Interviewer: The target is a FeoA-like domain protein from Carnobacterium: MNVHSIQLNQPIPIYDLSKLDALTKRRLKEVGIYEGSVIFVKRRYPFHGPCTIESEGQHVGIRRRTLELLLGDGKQ

The starting binder is a nanobody: QVQLQESGGGLVQAGGSLRLSCAASGSVSSIILMGWYRQAPGKEREFVAAITSGDKIFYADSVKGRFTISRDNAKNTVYLQMNSLKPEDTAVYYCAVYVYDRGLKLYWGQGTQVTVSS

The predicted pose of the binder on its target:
């Protein structure tokens, strides 16, 4: 699944955090994002900038690469 | 793969109700979210409602209080009860599921027409 093809304000389930480095994983869990959470992409900043996501009312900035990893490798 | 079969659409008067159903078949054990989306002519497809395998429920603001999503885990079927229908609810309604299979994948149904007349 491609970050550029994700429409804003639609649910994205978080299934697998294992591809994230330990620090990033800890930061997400500290703000309440874990396996089983659902996020909504609220904004993408231009020039490959970060994304703003929302989970259960909390807004968090994440790097575009982090979002790509959360979507996983959707290739066949 | 997952196949989705929607049913329950039709023509209804404003203020009326409809119940949509979507049955999933195939590799259904990997489904982690089932949801409903809609697309009106000339508009982008928009999120309506979703339910996770852990029974968390989400609604678009435009349908809160009028629509209710539910599921039957034994049948891998999701339902959308649509009450107090308005003409602006007229759209093709799509069932969609997220599956985790070596990555996150999204599968779509064929869509069912809902038409609300005044």
């Amino acid at each position: 699944m491609n970050v550029h093809s994700i429409q804003l304000n639609q649910p994205i389930p978080i299934y697998d955090l294992s591809k994230l480095d330990a620090l990033t994983k800890r930061r997400l869990k500290e703000v309440g994002i874990y396996e089983g959470s659902v996020i909504f992409v609220k904004r993408r900043y231009p020039f490959h900038g970060p994304c703003t996501i929302e989970s259960e009312g909390q807004h968090v900035g994440i790097r575009r690469r982090t979002l790509e990893l959360l979507l996983g490798d959707g290739k066949q | 793969q997952v196949q989705l079969q929607e049913s329950g659409g039709g023509l209804v008067q404003a203020g009326g109700s409809l119940r949509l159903s979507c049955a999933a078949s195939g590799s259904v054990s990997s489904i982690i979210l089932m949801g409903w989306y809609r697309q009106a002519p000339g508009k982008e497809r928009e999120f309506v409602a979703a339910i996770t395998s852990g029974d968390k429920i989400f609604y678009a603001d435009s349908v809160k209080g009028r629509f209710t999503i539910s599921r039957d885990n034994a049948k891998n079927t999701v339902y959308l009860q649509m009450n107090s229908l308005k003409p602006e609810d007229t759209a093709v309604y799509y069932c969609a599921v997220y599956v985790y299979d070596r990555g996150l994948k999204l599968y779509w149904g064929q869509g069912t027409q809902v038409t609300v007349s005044s």

How does it sit?

Designer: Its CDR1 residues I32 and L33 cover target P11, P13 and Y15, while framework Y37 and F47 meet target Q10. In CDR2, F58 rests on target V38 and F40, and K56 forms a salt bridge with target E56. CDR3 reaches target M1, P13, Y15, D16 and L71.

Every structure and binding effect here is computed, not measured. Numbering is sequential along each chain, and residues are the binder's unless I call them the target's.

Interviewer: With that as the parent sequence, what is expected of I32M/F58L/L104I?

Designer: Binding is likely impaired. M32 and L58 keep their partners, but I104 leaves target P13 while adding a backbone hydrogen bond to target M1. Y37 and F47 lose target Q10, which Y98 picks up. Lost packing may outweigh the gains, though no single substitution can be blamed.

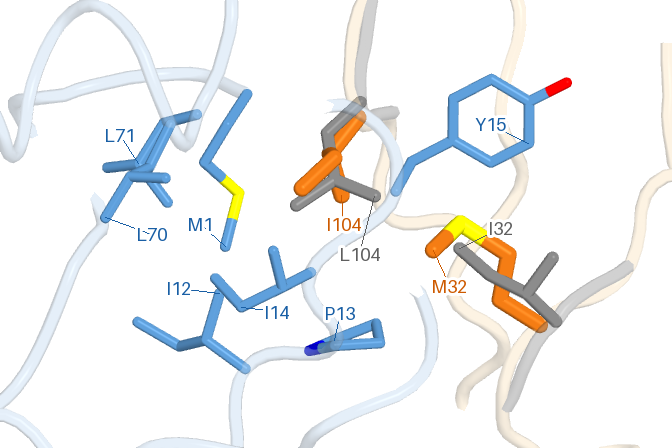
L104I and I32M near target M1, P13, Y15 and L71, with old side chains gray, new ones orange and target residues blue. Dashes in these pictures mark polar contacts in a single prediction; some don't hold up in repeat predictions, and the text doesn't count them.

Interviewer: Is K105N an upgrade?

Designer: Yes, a predicted upgrade. The lysine has no steady partner, whereas asparagine lies against target G74 and hydrogen-bonds to the backbone of target K75. Although Y98 loses its bond to target P11, R102, L104 and L106 gain backbone bonds along the target's C-terminal tail. A short, neutral side chain may let the chains pair more closely. This becomes the parent sequence.

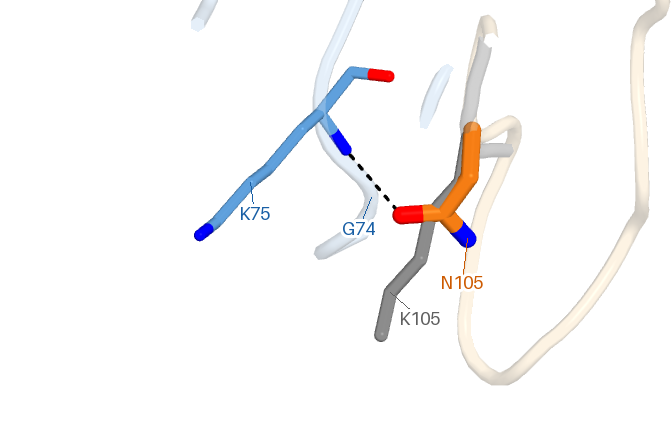
K105N beside target G74 and K75.

Interviewer: Does T52S/N105K compromise binding?

Designer: Yes, in the model. Restoring lysine removes the tail contacts of position 105, and backbone bonds from R102 and L104 to the tail go too. That supports asparagine's role, although S52 also loses a faint touch on target V38.

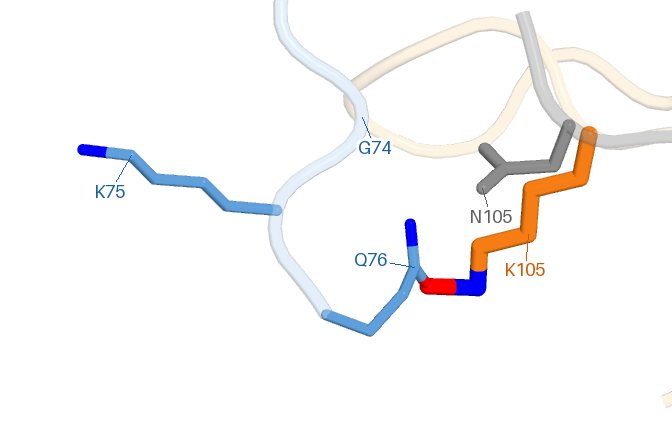
N105K beside target G74, K75 and Q76.

Interviewer: Does the R102F mutant lose affinity?

Designer: Yes, a loss is predicted. R102 bonds backbone to backbone with target D73, while phenylalanine only grazes target G74 and K75. L104 also loses target L71, so the side chain may influence how the whole loop lies.

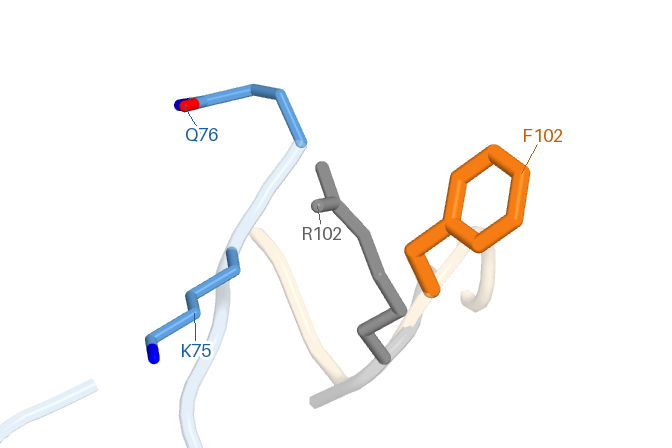
R102F near target K75 and Q76.

Interviewer: What would you anticipate from I32L/F58L/R102G?

Designer: A decline in predicted binding. L32 keeps the same partners, but L58 no longer reaches target F40, and G102 drops the bond to target D73. A missing ring and a more flexible loop could both contribute.

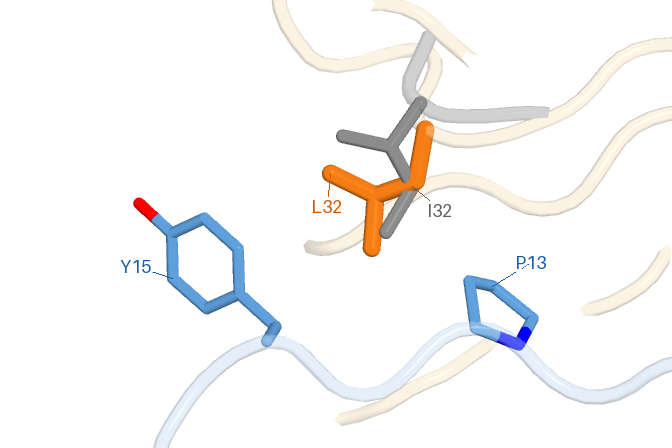
I32L against target P13 and Y15.

Interviewer: What is the expected outcome of L33A/F58Y/L104F?

Designer: Binding is likely much impaired, and the mutant cannot be placed reliably. In the parent sequence, L33 and L104 both touch target P13. Shrinking one and enlarging the other might spoil that fit, but there are no dependable new contacts to check.

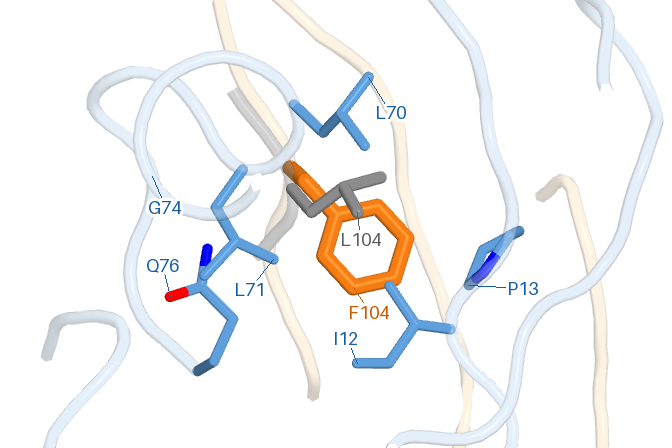
L104F laid onto the earlier pose, near target P13, L70 and L71.

Interviewer: Is F58Y/Y98I/Y100W an upgrade?

Designer: Yes, by the predictions, and it becomes the parent sequence. Y58 still covers target V38 and F40, and adds a hydrogen bond to target E56, as its hydroxyl allows. I98 keeps target P13. W100 lays a broader ring on target Y15 and D16, giving up the hydrogen bond to the latter. L104 loses some tail bonds but, with L106, gains target M1. The credit belongs to the set.

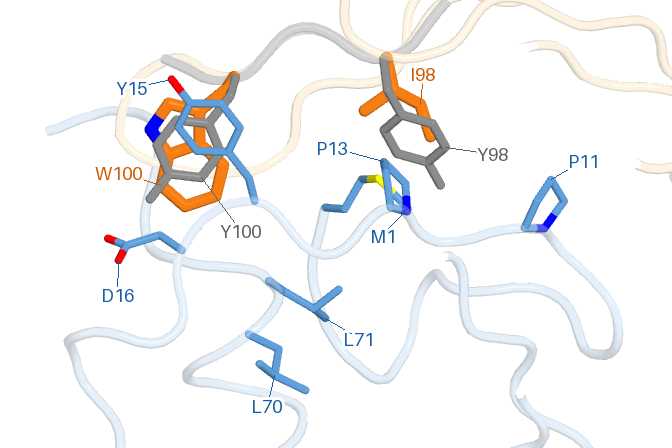
Y100W and Y98I near target P13, Y15 and D16.

Interviewer: Does K56Y/L106Y compromise binding?

Designer: Yes, it is predicted to, and the nanobody docks differently. Position 56 goes from brushing target Y34 and G36 to resting on target E56 and G57, while position 106 trades target M1 for P13. The added rings may fit the earlier arrangement poorly.

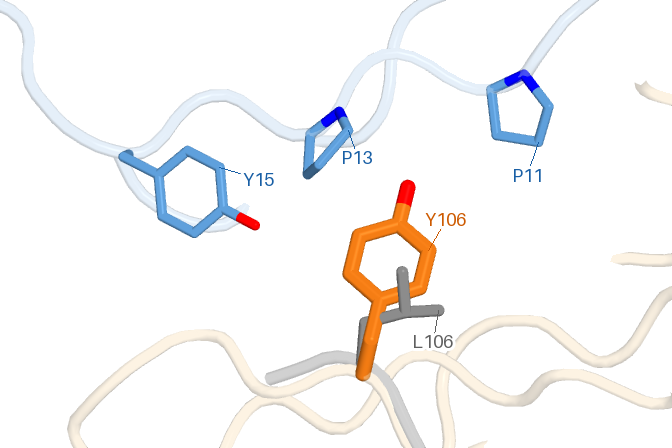
L106Y near target P11, P13 and Y15, with the old binder laid onto the new pose.

Interviewer: Does W100M/R102N/L104V lose affinity?

Designer: Yes, the computed loss is large, with no trustworthy placement. It alters the ring on target Y15, the residue bonded to target D73 and the leucine among target M1, P13 and L71. Their effects cannot be separated.

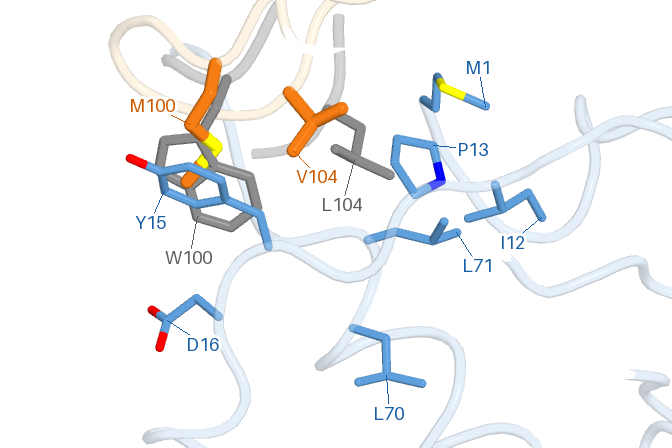
L104V and W100M laid onto the earlier pose, near target P13, Y15 and L71.

Interviewer: What would you anticipate from Y58K/R102S?

Designer: A steep predicted decline, with the pose unresolved. Lysine puts a charge where a ring covers hydrophobic target V38 and F40, a plausible cost, though serine might also disturb the backbone bond to target D73.

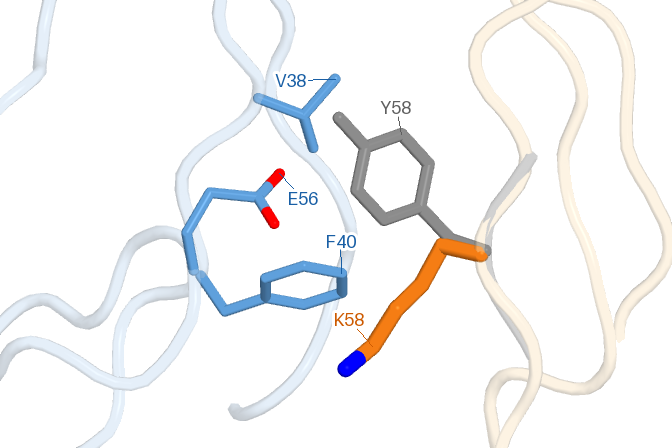
Y58K laid onto the earlier pose, near target V38, F40 and E56.

Interviewer: How should L106V compare with the parent sequence?

Designer: It likely binds less well. Leucine sits against target M1, and the shorter valine scarcely reaches it, suggesting that this hydrophobic contact needs the length.

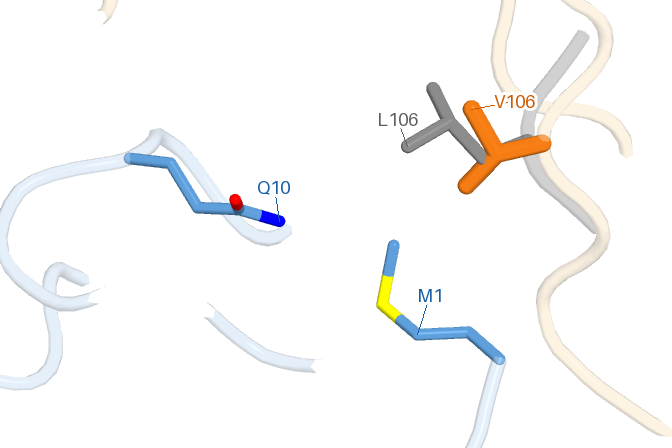
L106V near target M1 and Q10.

Interviewer: Is D101H/N105P an upgrade?

Designer: No, a large predicted downgrade. Both original residues lightly touch target G74 and K75. In a shifted pose, H101 engages target Y15 and P105 grazes target Q10, while I32, W100 and R102 lose contacts. Proline is rigid and lacks a backbone NH, so it may hinder pairing with the tail, but histidine could contribute too.

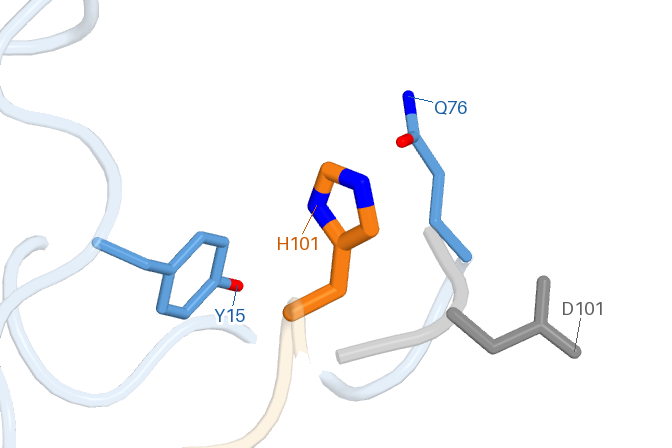
D101H near target Y15 and Q76, with the old binder laid onto the new pose.

Interviewer: Does G103L compromise binding?

Designer: Yes, severely, in the model. Glycine skims target L71 through G74. Leucine settles against target G72, as does W100, but R102 loses its bond to target D73. The loop probably needs glycine's small size or backbone freedom here.

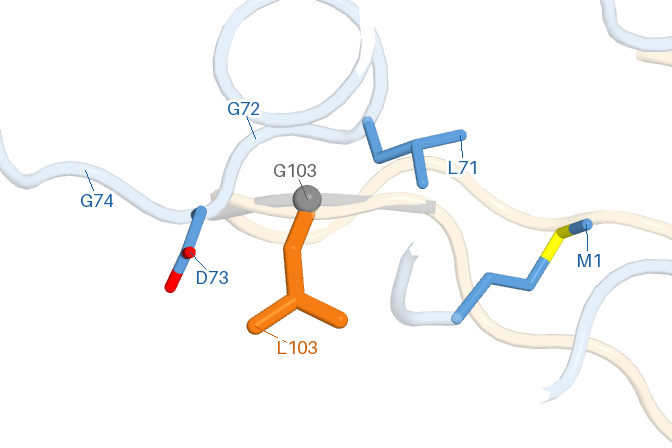
G103L beside target L71, G72, D73 and G74.

Interviewer: Does W100F/L104I lose affinity?

Designer: Yes, a great deal is predicted to go, and no reliable pose emerges. A smaller ring may cover target Y15 and D16 less well, and isoleucine's earlier branch may fit poorly beside target P13. Neither is isolated, but even conservative substitutions can be costly together.

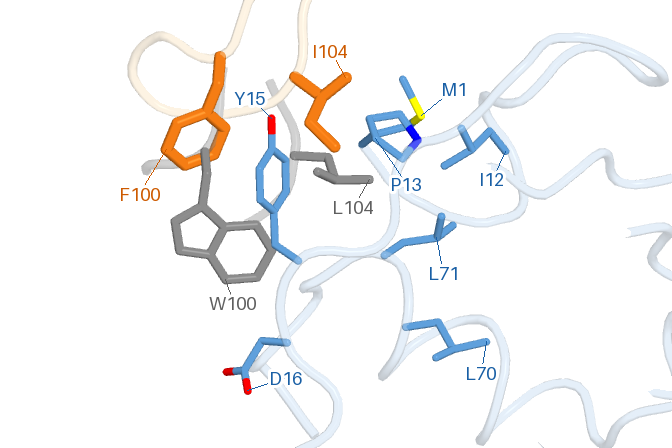
L104I and W100F near target P13, Y15, D16 and L71.

Interviewer: What would you anticipate from I32L/D101S?

Designer: An improvement in predicted binding, making this the parent sequence. L32 touches target P13 and Y15 as isoleucine does, and S101, like aspartate, only brushes the tail. The contacts do not explain the gain.

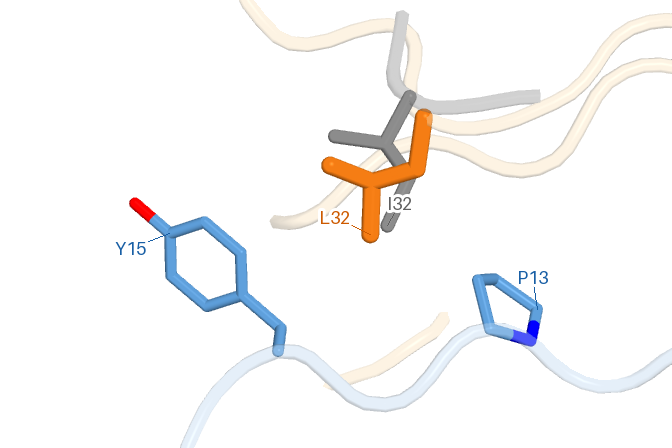
I32L beside target P13 and Y15.

Interviewer: What is expected of L33Y?

Designer: Binding is likely much impaired, with no dependable placement. Leucine nestles against target P11 and P13, and I infer that a bulky, polar-tipped ring does not fit there.

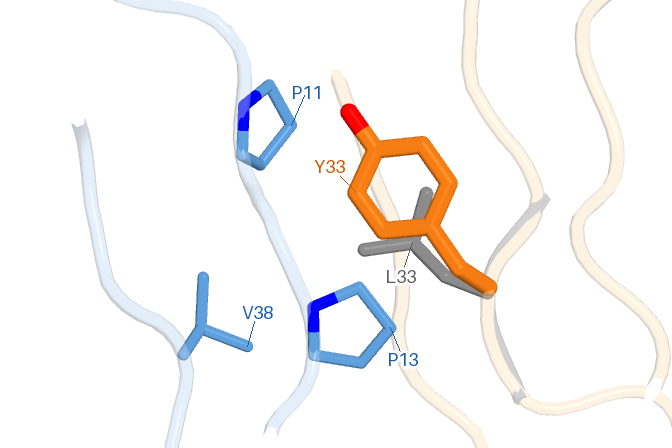
L33Y laid onto the earlier pose, near target P11, P13 and V38.

Interviewer: Is Y58E/N105L/Y107W an upgrade?

Designer: No, a major computed downgrade, and the pose is uncertain. Glutamate would remove the ring from target V38 and F40 and bring like charge near target E56. Leucine lacks the amide that N105 offers the tail, and W107 enlarges a residue resting on target Q76. Any of these could matter.

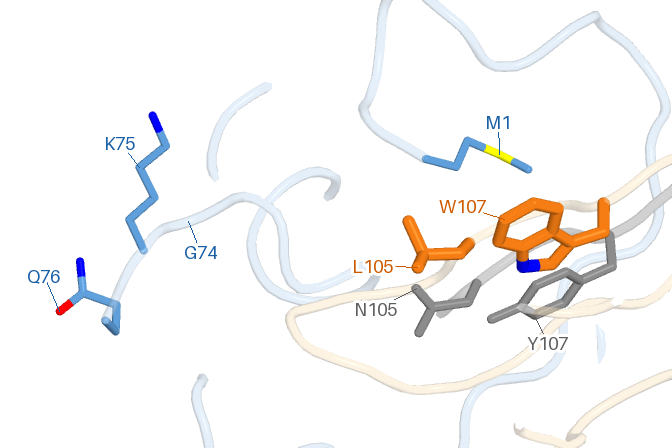
N105L and Y107W near target G74, K75 and Q76.

Interviewer: Does A50P/S101G/N105H compromise binding?

Designer: Yes, as modelled. P50 meets target P11 more fully than alanine, but G101 and H105 have no steady partners, and R102 and L106 lose backbone bonds to target D73 and Q76. Releasing the tail seems to outweigh the added packing.

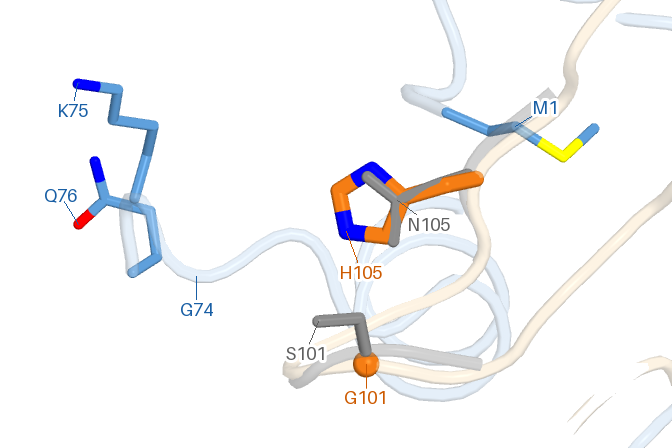
N105H and S101G near target G74, K75 and Q76.

Interviewer: Does the L106I mutant lose affinity?

Designer: No, predicted affinity is preserved. Isoleucine keeps both the contact with target M1 and the backbone bond to target Q76, so valine's problem is probably reach rather than branching. The parent sequence retains leucine.

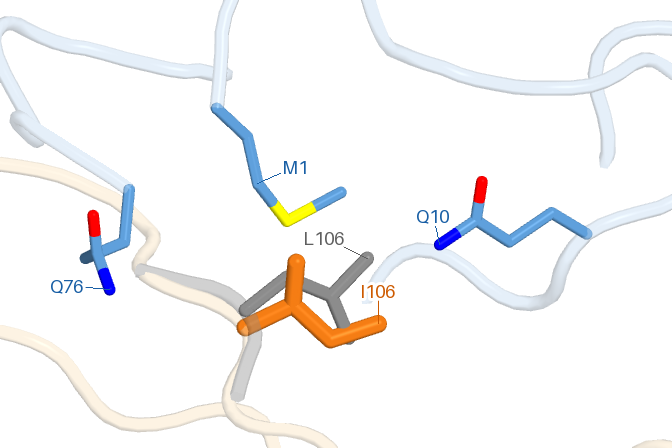
L106I near target M1, Q10 and Q76.

Interviewer: Which design is best overall?

Designer: The one carrying I32L/F58Y/Y98I/Y100W/D101S/K105N, which has a confidently modelled interface and is predicted to bind far better than the start: QVQLQESGGGLVQAGGSLRLSCAASGSVSSILLMGWYRQAPGKEREFVAAITSGDKIYYADSVKGRFTISRDNAKNTVYLQMNSLKPEDTAVYYCAVIVWSRGLNLYWGQGTQVTVSS

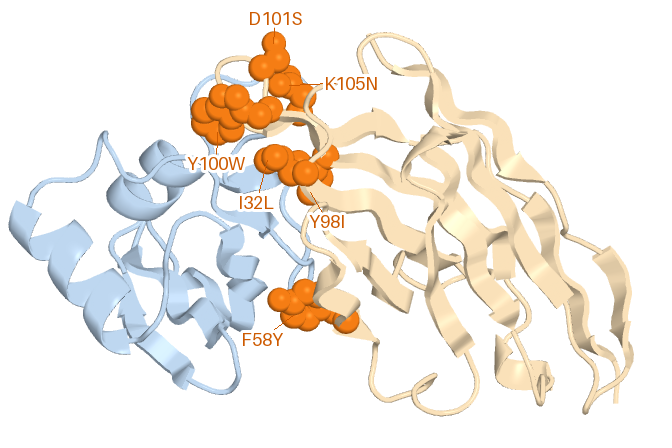
The whole final complex, with the target pale blue, the binder pale orange and side chains that differ from the start as orange spheres.

Interviewer: What does this target want from a binder?

Designer: The predictions favor aliphatic side chains over target M1, P11, P13 and L71: leucines at 32, 33 and 104, isoleucine at 98, and either leucine or isoleucine at 106. Aromatic residues flank them, with W100 on target Y15 and D16, and Y58 covering target V38 and F40 while bonding to target E56. The choices at 32, 58, 98, 100 and 101 have support only in combination.

They also favor a CDR3 backbone that pairs with the target's tail, helped by arginine at 102, glycine at 103 and a small, neutral amide at 105. They argue against bulk at 33 or 103, phenylalanine at 102, lysine at 105 and a shorter side chain at 106. Less certainly, since those mutants carry other substitutions, they discourage a charge at 58 or replacing L104.